# Substitutions in a minibinder against bacterial D,D-heptose 1,7-bisphosphate phosphatase

Target sequence: MKKRYKTIFLDRDGTLNFDPGYISNVKNFKFYNFTFDALKLFNSAGSNFCIITNQSGIARGIIKPNELDQINDFIKNSFKKNKLNLLDIYYCPDHPDNPSKFRKPNTGMFEMAIKDHGFEIKSSLMIGDNFCDIIAGNRLGIDTMLVLTGKGKEVNNSKKIKPTFVAKNILVGAKSVLGIK

Starting binder sequence: GLSPYQEINEKYADPIADLLEKMYKVEKKLTDEELVAFMGLLDAPSEEDFEKRKKKAEKILKDVN

The predicted pose of the binder on its target:
């Protein structure tokens, strides 16, 4: 069944870009070669985008805040160049040993995004590669897509969660959701 | 070279695989927090952090038995 989403919440590392761990230098940030093809398909179906990412490298002292600002500016410019509407980037700097309500799988970043931008929950999709992404989406009561990039194969092999969709990568996922071959 | 993340995952590939396989076989429903903690085995930036994550995973497995 085809399904259309007004808002797509996106994990960053392992979903949009290669995940080498704790990216600090923008030159090491690499979108997958299929990322913008996928986002263009969702955009053609009427979707806007919001990035929701855990960035524990900040609390760990591995990533400086200005380095993350540079990565976020690069991402914003990349969406603009592709004529895609990125409404915002939300990140949580917490150490995983001391998580706030904002660190996925907690829903605080999503709730802030909904407050800031007026998203309709029932018309939203969360796409991510990890348990925290799918669990957060489930807690919000929105549809979820597990991509098998990043950590997604391990998550899927565990058989411990039930995403709405599972796809090899975000492009295959976009085609599947939209009914495109 | 490899990033520190990849270096740790390669060095400790066997104990990571063992712990993940054990987690896959747990019949009792793991909490959301426990599931997230197991995936933290793949996110260690140092040997010290990996040992901390490993102990957390081992404690979860002990508690569900």
């Amino acid at each position: 069944m085809k399904k259309r989403y007004k808002t797509i919440f996106l994990d960053r590392d392992g979903t949009l870009n290669f995940d080498p761990g704790y990216i600090s230098n923008v030159k090491n940030f690499k979108f997958y070669n299929f990322t913008f093809d996928a986002l263009k398909l969702f955009n053609s179906a009427g979707s806007n985008f919001c990035i929701i990412t855990n960035q524990s490298g900040i609390a760990r002292g591995i990533i400086k805040p200005n380095e993350l600002d540079q990565i976020n500016d690069f991402i914003k410019n990349s969406f603009k160049k592709n004529k895609l509407n990125l409404l915002d980037i939300y990140y949580c700097p917490d150490h995983p040993d001391n998580p706030s309500k904002f660190r996925k799988p907690n829903t605080g970043m999503f709730e802030m995004a909904i407050k800031d931008h007026g998203f309709e929950i029932k018309s939203s999709l969360m796409i991510g590669d990890n348990f925290c992404d799918i669990i957060a989406g489930n807690r919000l009561g929105i549809d979820t897509m597990l991509v098998l990039t990043g950590k997604g194969k391990e998550v899927n092999n565990s058989k411990k969660i039930k995403p709405t969709f599972v796809a090899k990568n975000i492009l295959v996922g976009a085609k599947s959701v939209l009914g495109i071959k | 070279g490899l990033s520190p993340y990849q270096e740790i995952n390669e060095k400790y590939a066997d104990p990571i695989a063992d712990l993940l396989e054990k987690m896959y076989k747990v019949e009792k429903k793991l909490t959301d927090e426990e599931l997230v903690a197991f995936m933290g085995l793949l996110d260690a930036p140092s040997e010290e952090d990996f040992e901390k994550r490993k102990k957390k995973a081992e404690k979860i497995l002990k508690d569900v038995n």

All structures and binding changes described here are computational predictions, not experimental observations.

## Tyr24Ser/Met39Tyr/Arg53Phe

Predicted engagement of the target by the Tyr24Ser/Met39Tyr/Arg53Phe mutant wanes relative to the starting design. In binder helix 1, Tyr24 lies against target Asn157 and Ser158 and hydrogen-bonds with Glu154 and Lys160, whereas the small serine holds no lasting contact. In helix 2, Tyr39 keeps methionine's packing against target Phe131 and Val155 but loses Lys151. In helix 3, Phe53 removes a positive charge close to target Arg60. The lost contacts may outweigh both that relief and new hydrogen bonds from binder Glu27, although the three effects cannot be separated.

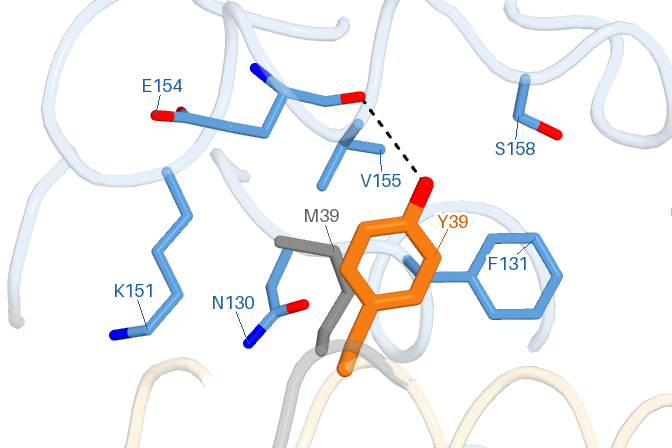
Met39Tyr is shown with the old side chain in gray, the new in orange, and target residues including Phe131, Lys151 and Val155 in blue. Dashes in these pictures mark polar contacts in a single prediction; the description keeps to bonds found in a majority of the models.

## Asp43Val

The Asp43Val substitution seems to hurt predicted binding severely. In the starting design, Asp43 sits in the loop after helix 2, forming a salt bridge with target Lys151 and a backbone hydrogen bond to target Tyr22. The mutant cannot be placed reliably on the target, plausibly because valine offers the lysine no opposing charge.

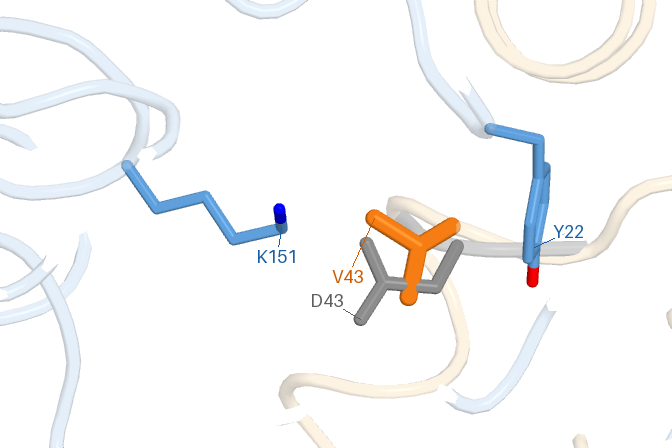
Asp43Val is overlaid on the earlier pose beside target Tyr22 and Lys151.

## Leu42Glu

Leu42Glu is predicted to make the starting design bind much worse. Leu42, in helix 2, rests against target Lys151. Glutamate could in principle pair with that lysine, yet no dependable binding arrangement emerges, suggesting that the useful contact is with the lysine's hydrocarbon stem.

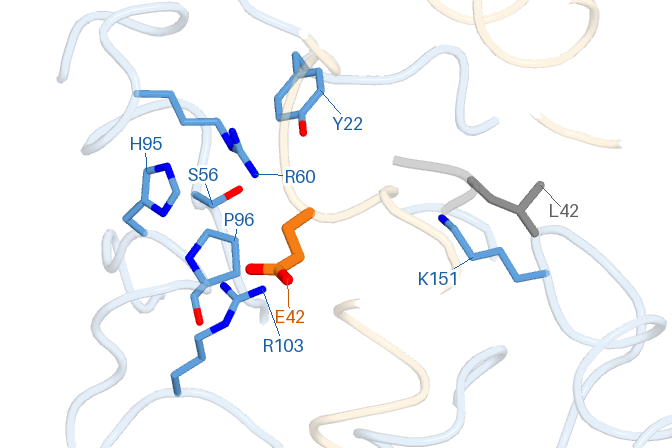
Leu42Glu is overlaid on the earlier pose among target residues including Tyr22, Arg60 and Lys151.

## Tyr5Val

Taken on its own, Tyr5Val appears to favor predicted binding strongly. In helix 1, Tyr5 lies against target Pro20 and Gly21, while valine contacts Gly21 and Tyr22. A compact, nonpolar side chain may fit this target loop better than a bulky ring. This mutant becomes the best design so far, and Val5 is carried forward.

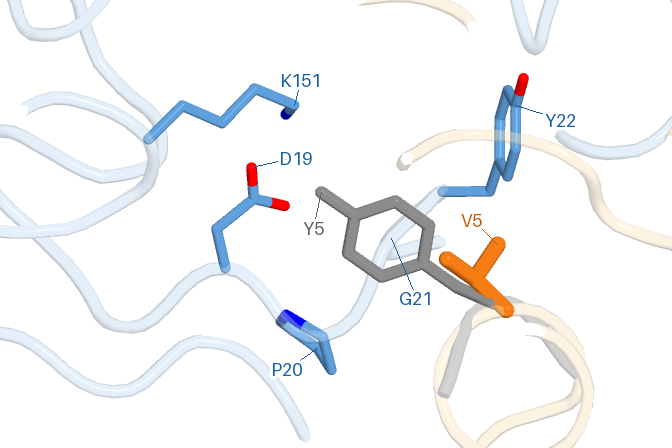
Tyr5Val is shown with target Pro20, Gly21 and Tyr22.

## Leu42Glu with Val5 in place

Modelled engagement falls sharply when Leu42Glu is added to the best design so far. Here Leu42 packs against target Lys151 and Glu154, but glutamate only grazes them, and the salt bridge from binder Lys52 to target Asp97 disappears. Lost nonpolar packing is again a likely cause, perhaps compounded by repulsion from Glu154.

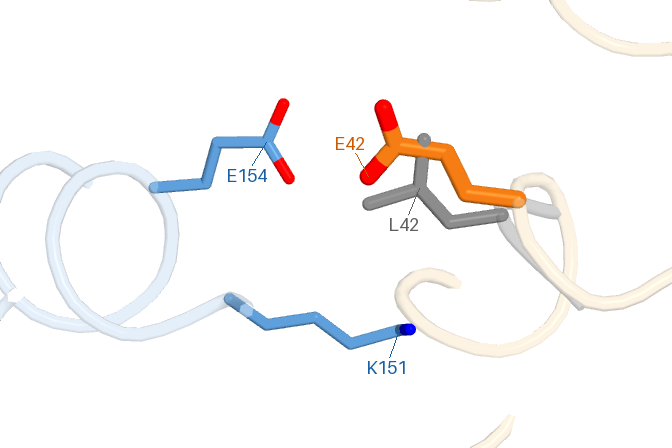
Leu42Glu is shown with target Lys151 and Glu154.

## Asp32Glu

The Asp32Glu substitution seems to hurt computed binding greatly. At this helix 2 position, both acids touch target Ile135 and form a salt bridge with target Arg139. Glutamate is one methylene longer, but the contacts do not explain the decline.

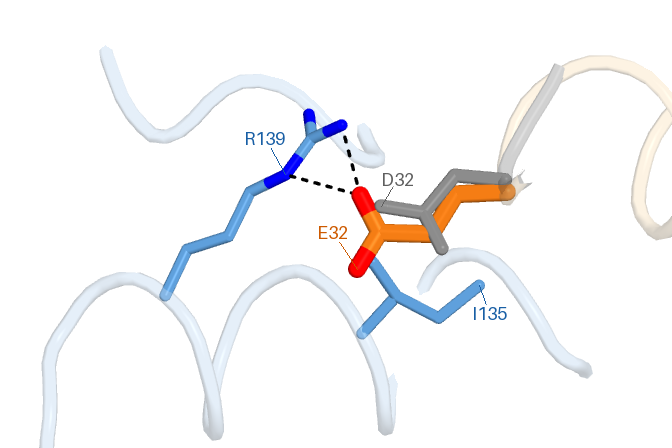
Asp32Glu is shown with target Ile135 and Arg139.

## Gln6Lys/Asp32Pro/Asp43Leu

Gln6Lys/Asp32Pro/Asp43Leu is expected to make the design bind far worse, and the model finds no convincing complex. Beforehand, Gln6 in helix 1 touches target Pro20, while Asp32 and Asp43 pair with target Arg139 and Lys151, respectively. Both acids are removed, and proline may also disturb helix 2, but this mutant cannot apportion the blame.

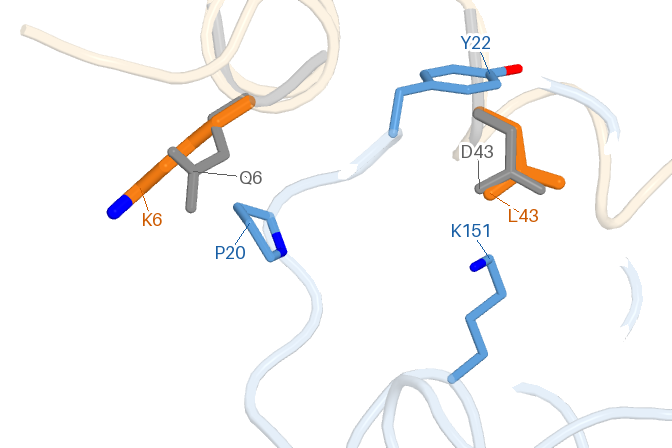
Asp43Leu and Gln6Lys are overlaid on the earlier pose near target Pro20, Tyr22 and Lys151.

## Val26Trp/Leu30Glu/Asp32Met

Taken together, Val26Trp/Leu30Glu/Asp32Met appears to disfavor predicted binding strongly. In the best design so far, the backbone of Val26 in helix 1 hydrogen-bonds to target Lys160, which loop residue Leu30 only brushes. The mutant's position on the target is uncertain. Methionine cannot replace the salt bridge to target Arg139, though the bulky tryptophan or the new charge could also be responsible.

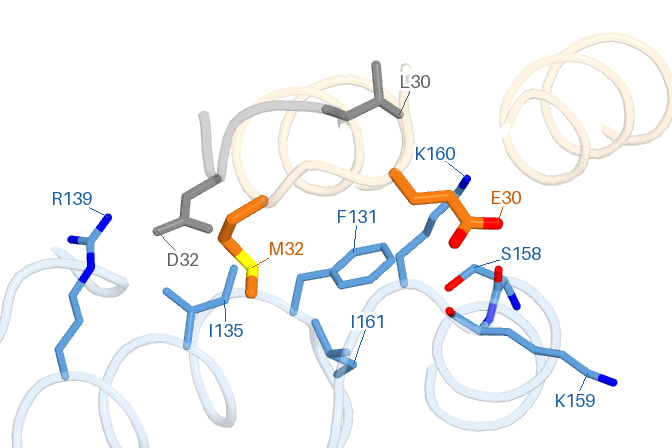
Asp32Met and Leu30Glu are overlaid on the earlier pose near target Ile135, Arg139 and Lys160.

## Asp43Leu

Predicted engagement by the Asp43Leu mutant drops steeply, leaving no trustworthy bound structure. Leucine resembles aspartate in shape but, like valine, cannot form the salt bridge to target Lys151. Both results point to a need for negative charge in this binder loop.

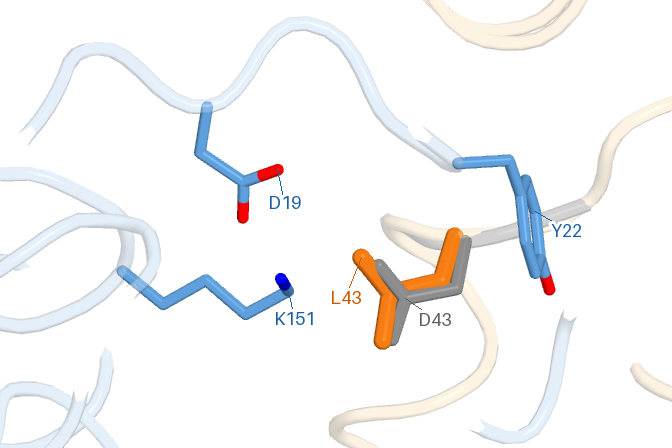
Asp43Leu is overlaid on the earlier pose near target Asp19, Tyr22 and Lys151.

## Met23Glu

The Met23Glu substitution seems to hurt modelled binding badly. Met23, in helix 1, nestles against target Phe131, Ser158 and Lys160, whereas the mutant has no well-defined placement. The cost of shielding a carboxylate from water beside the phenylalanine may exceed any attraction to the lysine.

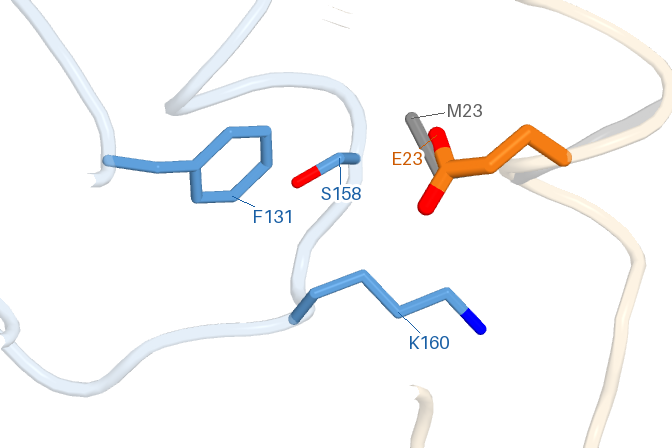
Met23Glu is overlaid on the earlier pose near target Phe131, Ser158 and Lys160.

## Gln6Ile

With Gln6Ile, the design is predicted to bind about as well as before. Isoleucine touches target Pro20 as glutamine does, suggesting that this contact needs no amide. The salt bridge from binder Lys52 to target Asp97 is lost without evident net cost. The best design so far retains Gln6.

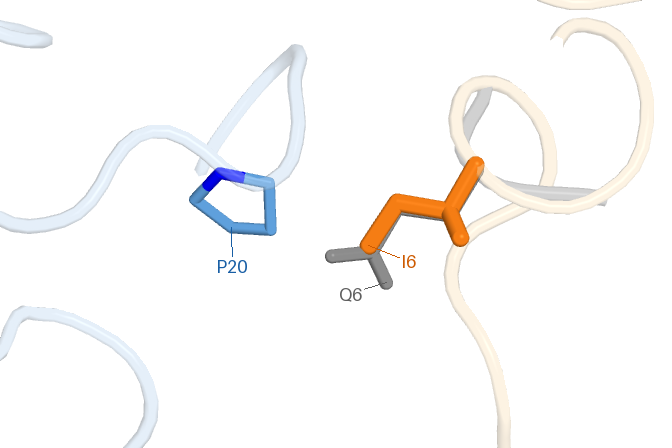
Gln6Ile is shown with target Pro20.

## Leu20Arg/Tyr24Trp/Leu35Val

Taken as a set, Leu20Arg/Tyr24Trp/Leu35Val appears to favor predicted binding. In helix 1, Arg20 lies against target Glu154, which leucine scarcely reaches. Trp24 gives up tyrosine's hydrogen bond to the Glu154 backbone but extends its packing beyond target Ser158 to Phe131, Glu154 and Asn157. In helix 2, Val35 keeps leucine's contact with target Phe131 and loses Lys160. The broader ring and the positive charge near an acid may both help, though neither is tested alone.

Binder Glu27 also gains hydrogen bonds to target Ser158 and the Lys159 backbone, but these arise in the Ser24 mutant too and so do not ensure improvement. Binder Met23 loses its target contacts, hinting that Met23Glu suffers more from added charge than from lost packing. All three substitutions are carried forward.

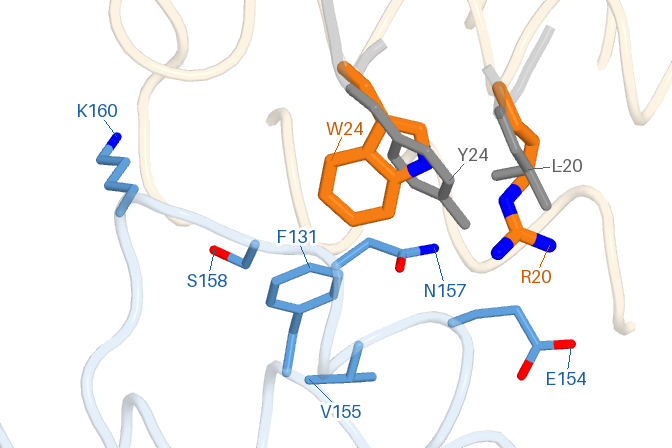
Tyr24Trp and Leu20Arg are shown with target Phe131, Glu154, Asn157 and Ser158.

## Val5Gln/Leu30Glu/Val35Ile

Computed engagement by the Val5Gln/Leu30Glu/Val35Ile mutant falls far below that of the best design so far, and its binding mode is unresolved. Before substitution, Val5 contacts target Gly21 and Tyr22, the Leu30 backbone hydrogen-bonds to target Lys160, and Val35 meets target Phe131. Exchanging the favorable Val5 for a longer, polar residue is a plausible cause, but the other substitutions may contribute.

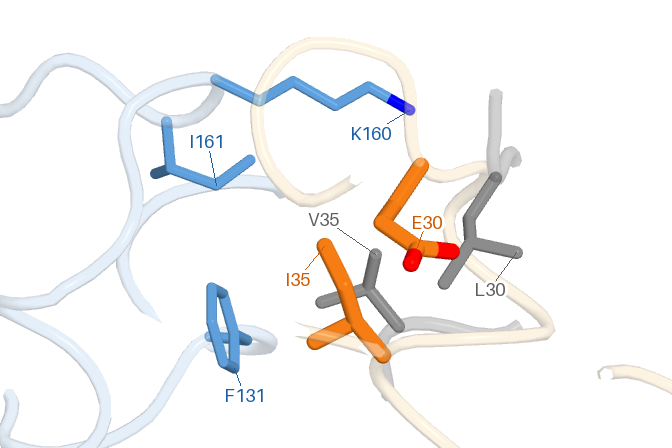
Leu30Glu and Val35Ile are overlaid on the earlier pose near target Phe131, Lys160 and Ile161.

## Gln6Glu/Arg20Leu/Trp24Tyr

The Gln6Glu/Arg20Leu/Trp24Tyr combination seems to hurt predicted binding severely, and no reliable complex results. It removes the arginine beside target Glu154 and the tryptophan reaching target Phe131, and adds a charge where Gln6 meets target Pro20. Leu20 and Tyr24 are tolerated in earlier designs, so the size of the loss may reflect Glu6 or their new pairing with Val35.

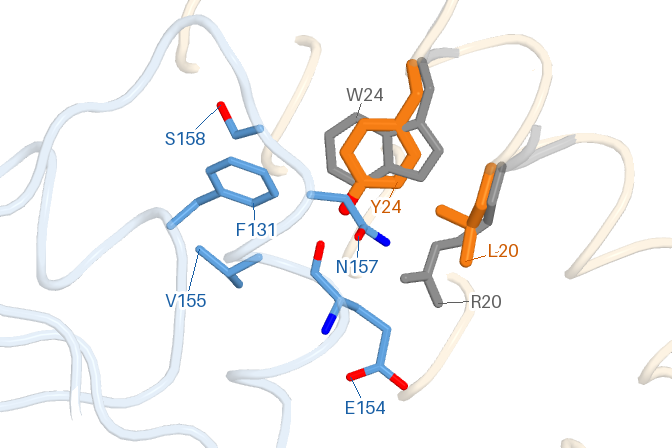
Trp24Tyr and Arg20Leu are overlaid on the earlier pose near target Phe131, Glu154 and Ser158.

## Val36Glu

Val36Glu is expected to make the design bind much worse. Val36, in helix 2, sits against target Pro105 and Cys132, a largely nonpolar patch. The mutant cannot be positioned with confidence, probably because a longer, charged side chain suits that surface poorly.

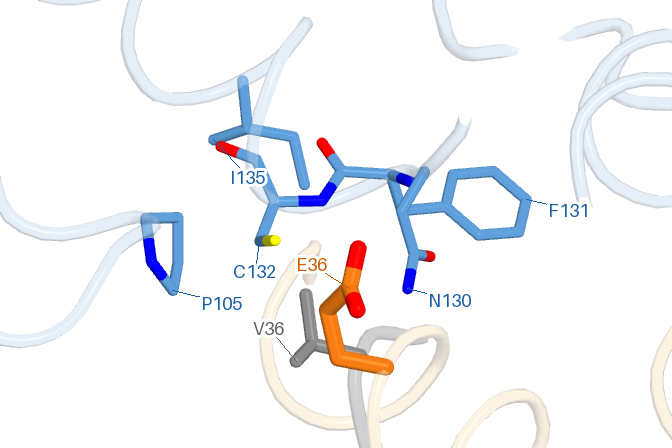
Val36Glu is overlaid on the earlier pose near target Pro105, Phe131 and Cys132.

## Tyr5Val/Leu20Arg/Tyr24Trp/Leu35Val

The best design overall carries Tyr5Val/Leu20Arg/Tyr24Trp/Leu35Val and is predicted to bind far better than the starting design.

Final binder sequence: GLSPVQEINEKYADPIADLREKMWKVEKKLTDEEVVAFMGLLDAPSEEDFEKRKKKAEKILKDVN

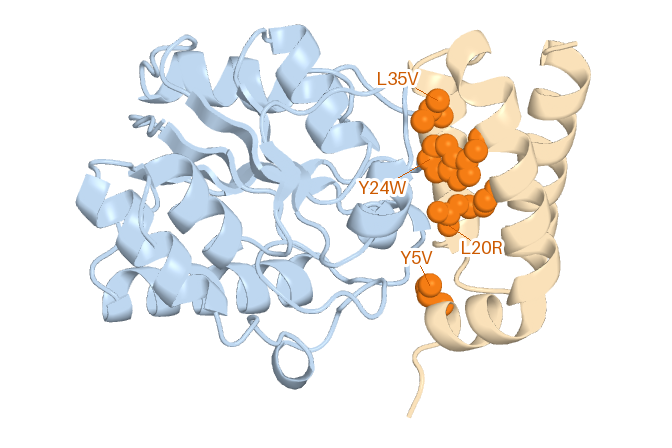
The final complex is shown with the target in pale blue, the binder in pale orange and the substituted side chains as orange spheres.

The predictions favor a binder that combines nonpolar packing with well-placed acids. Compact valine at position 5, against target Gly21 and Tyr22, gives the clearest gain. Val36 suits target Pro105 and Cys132, Leu42 suits target Lys151, and Met39 spans that lysine and target Phe131. Arg20, Trp24 and Val35 are favored as a group around target Phe131 and Glu154. Among the binder's acids, Asp43 pairs with target Lys151 and Asp32 with target Arg139, where even glutamate is a poor replacement. Binder Glu33, Asp49, Arg53 and Lys56 form further salt bridges whose individual worth is untested. The predictions argue against glutamate at binder positions 23, 36 and 42, and against nonpolar replacements for Asp43.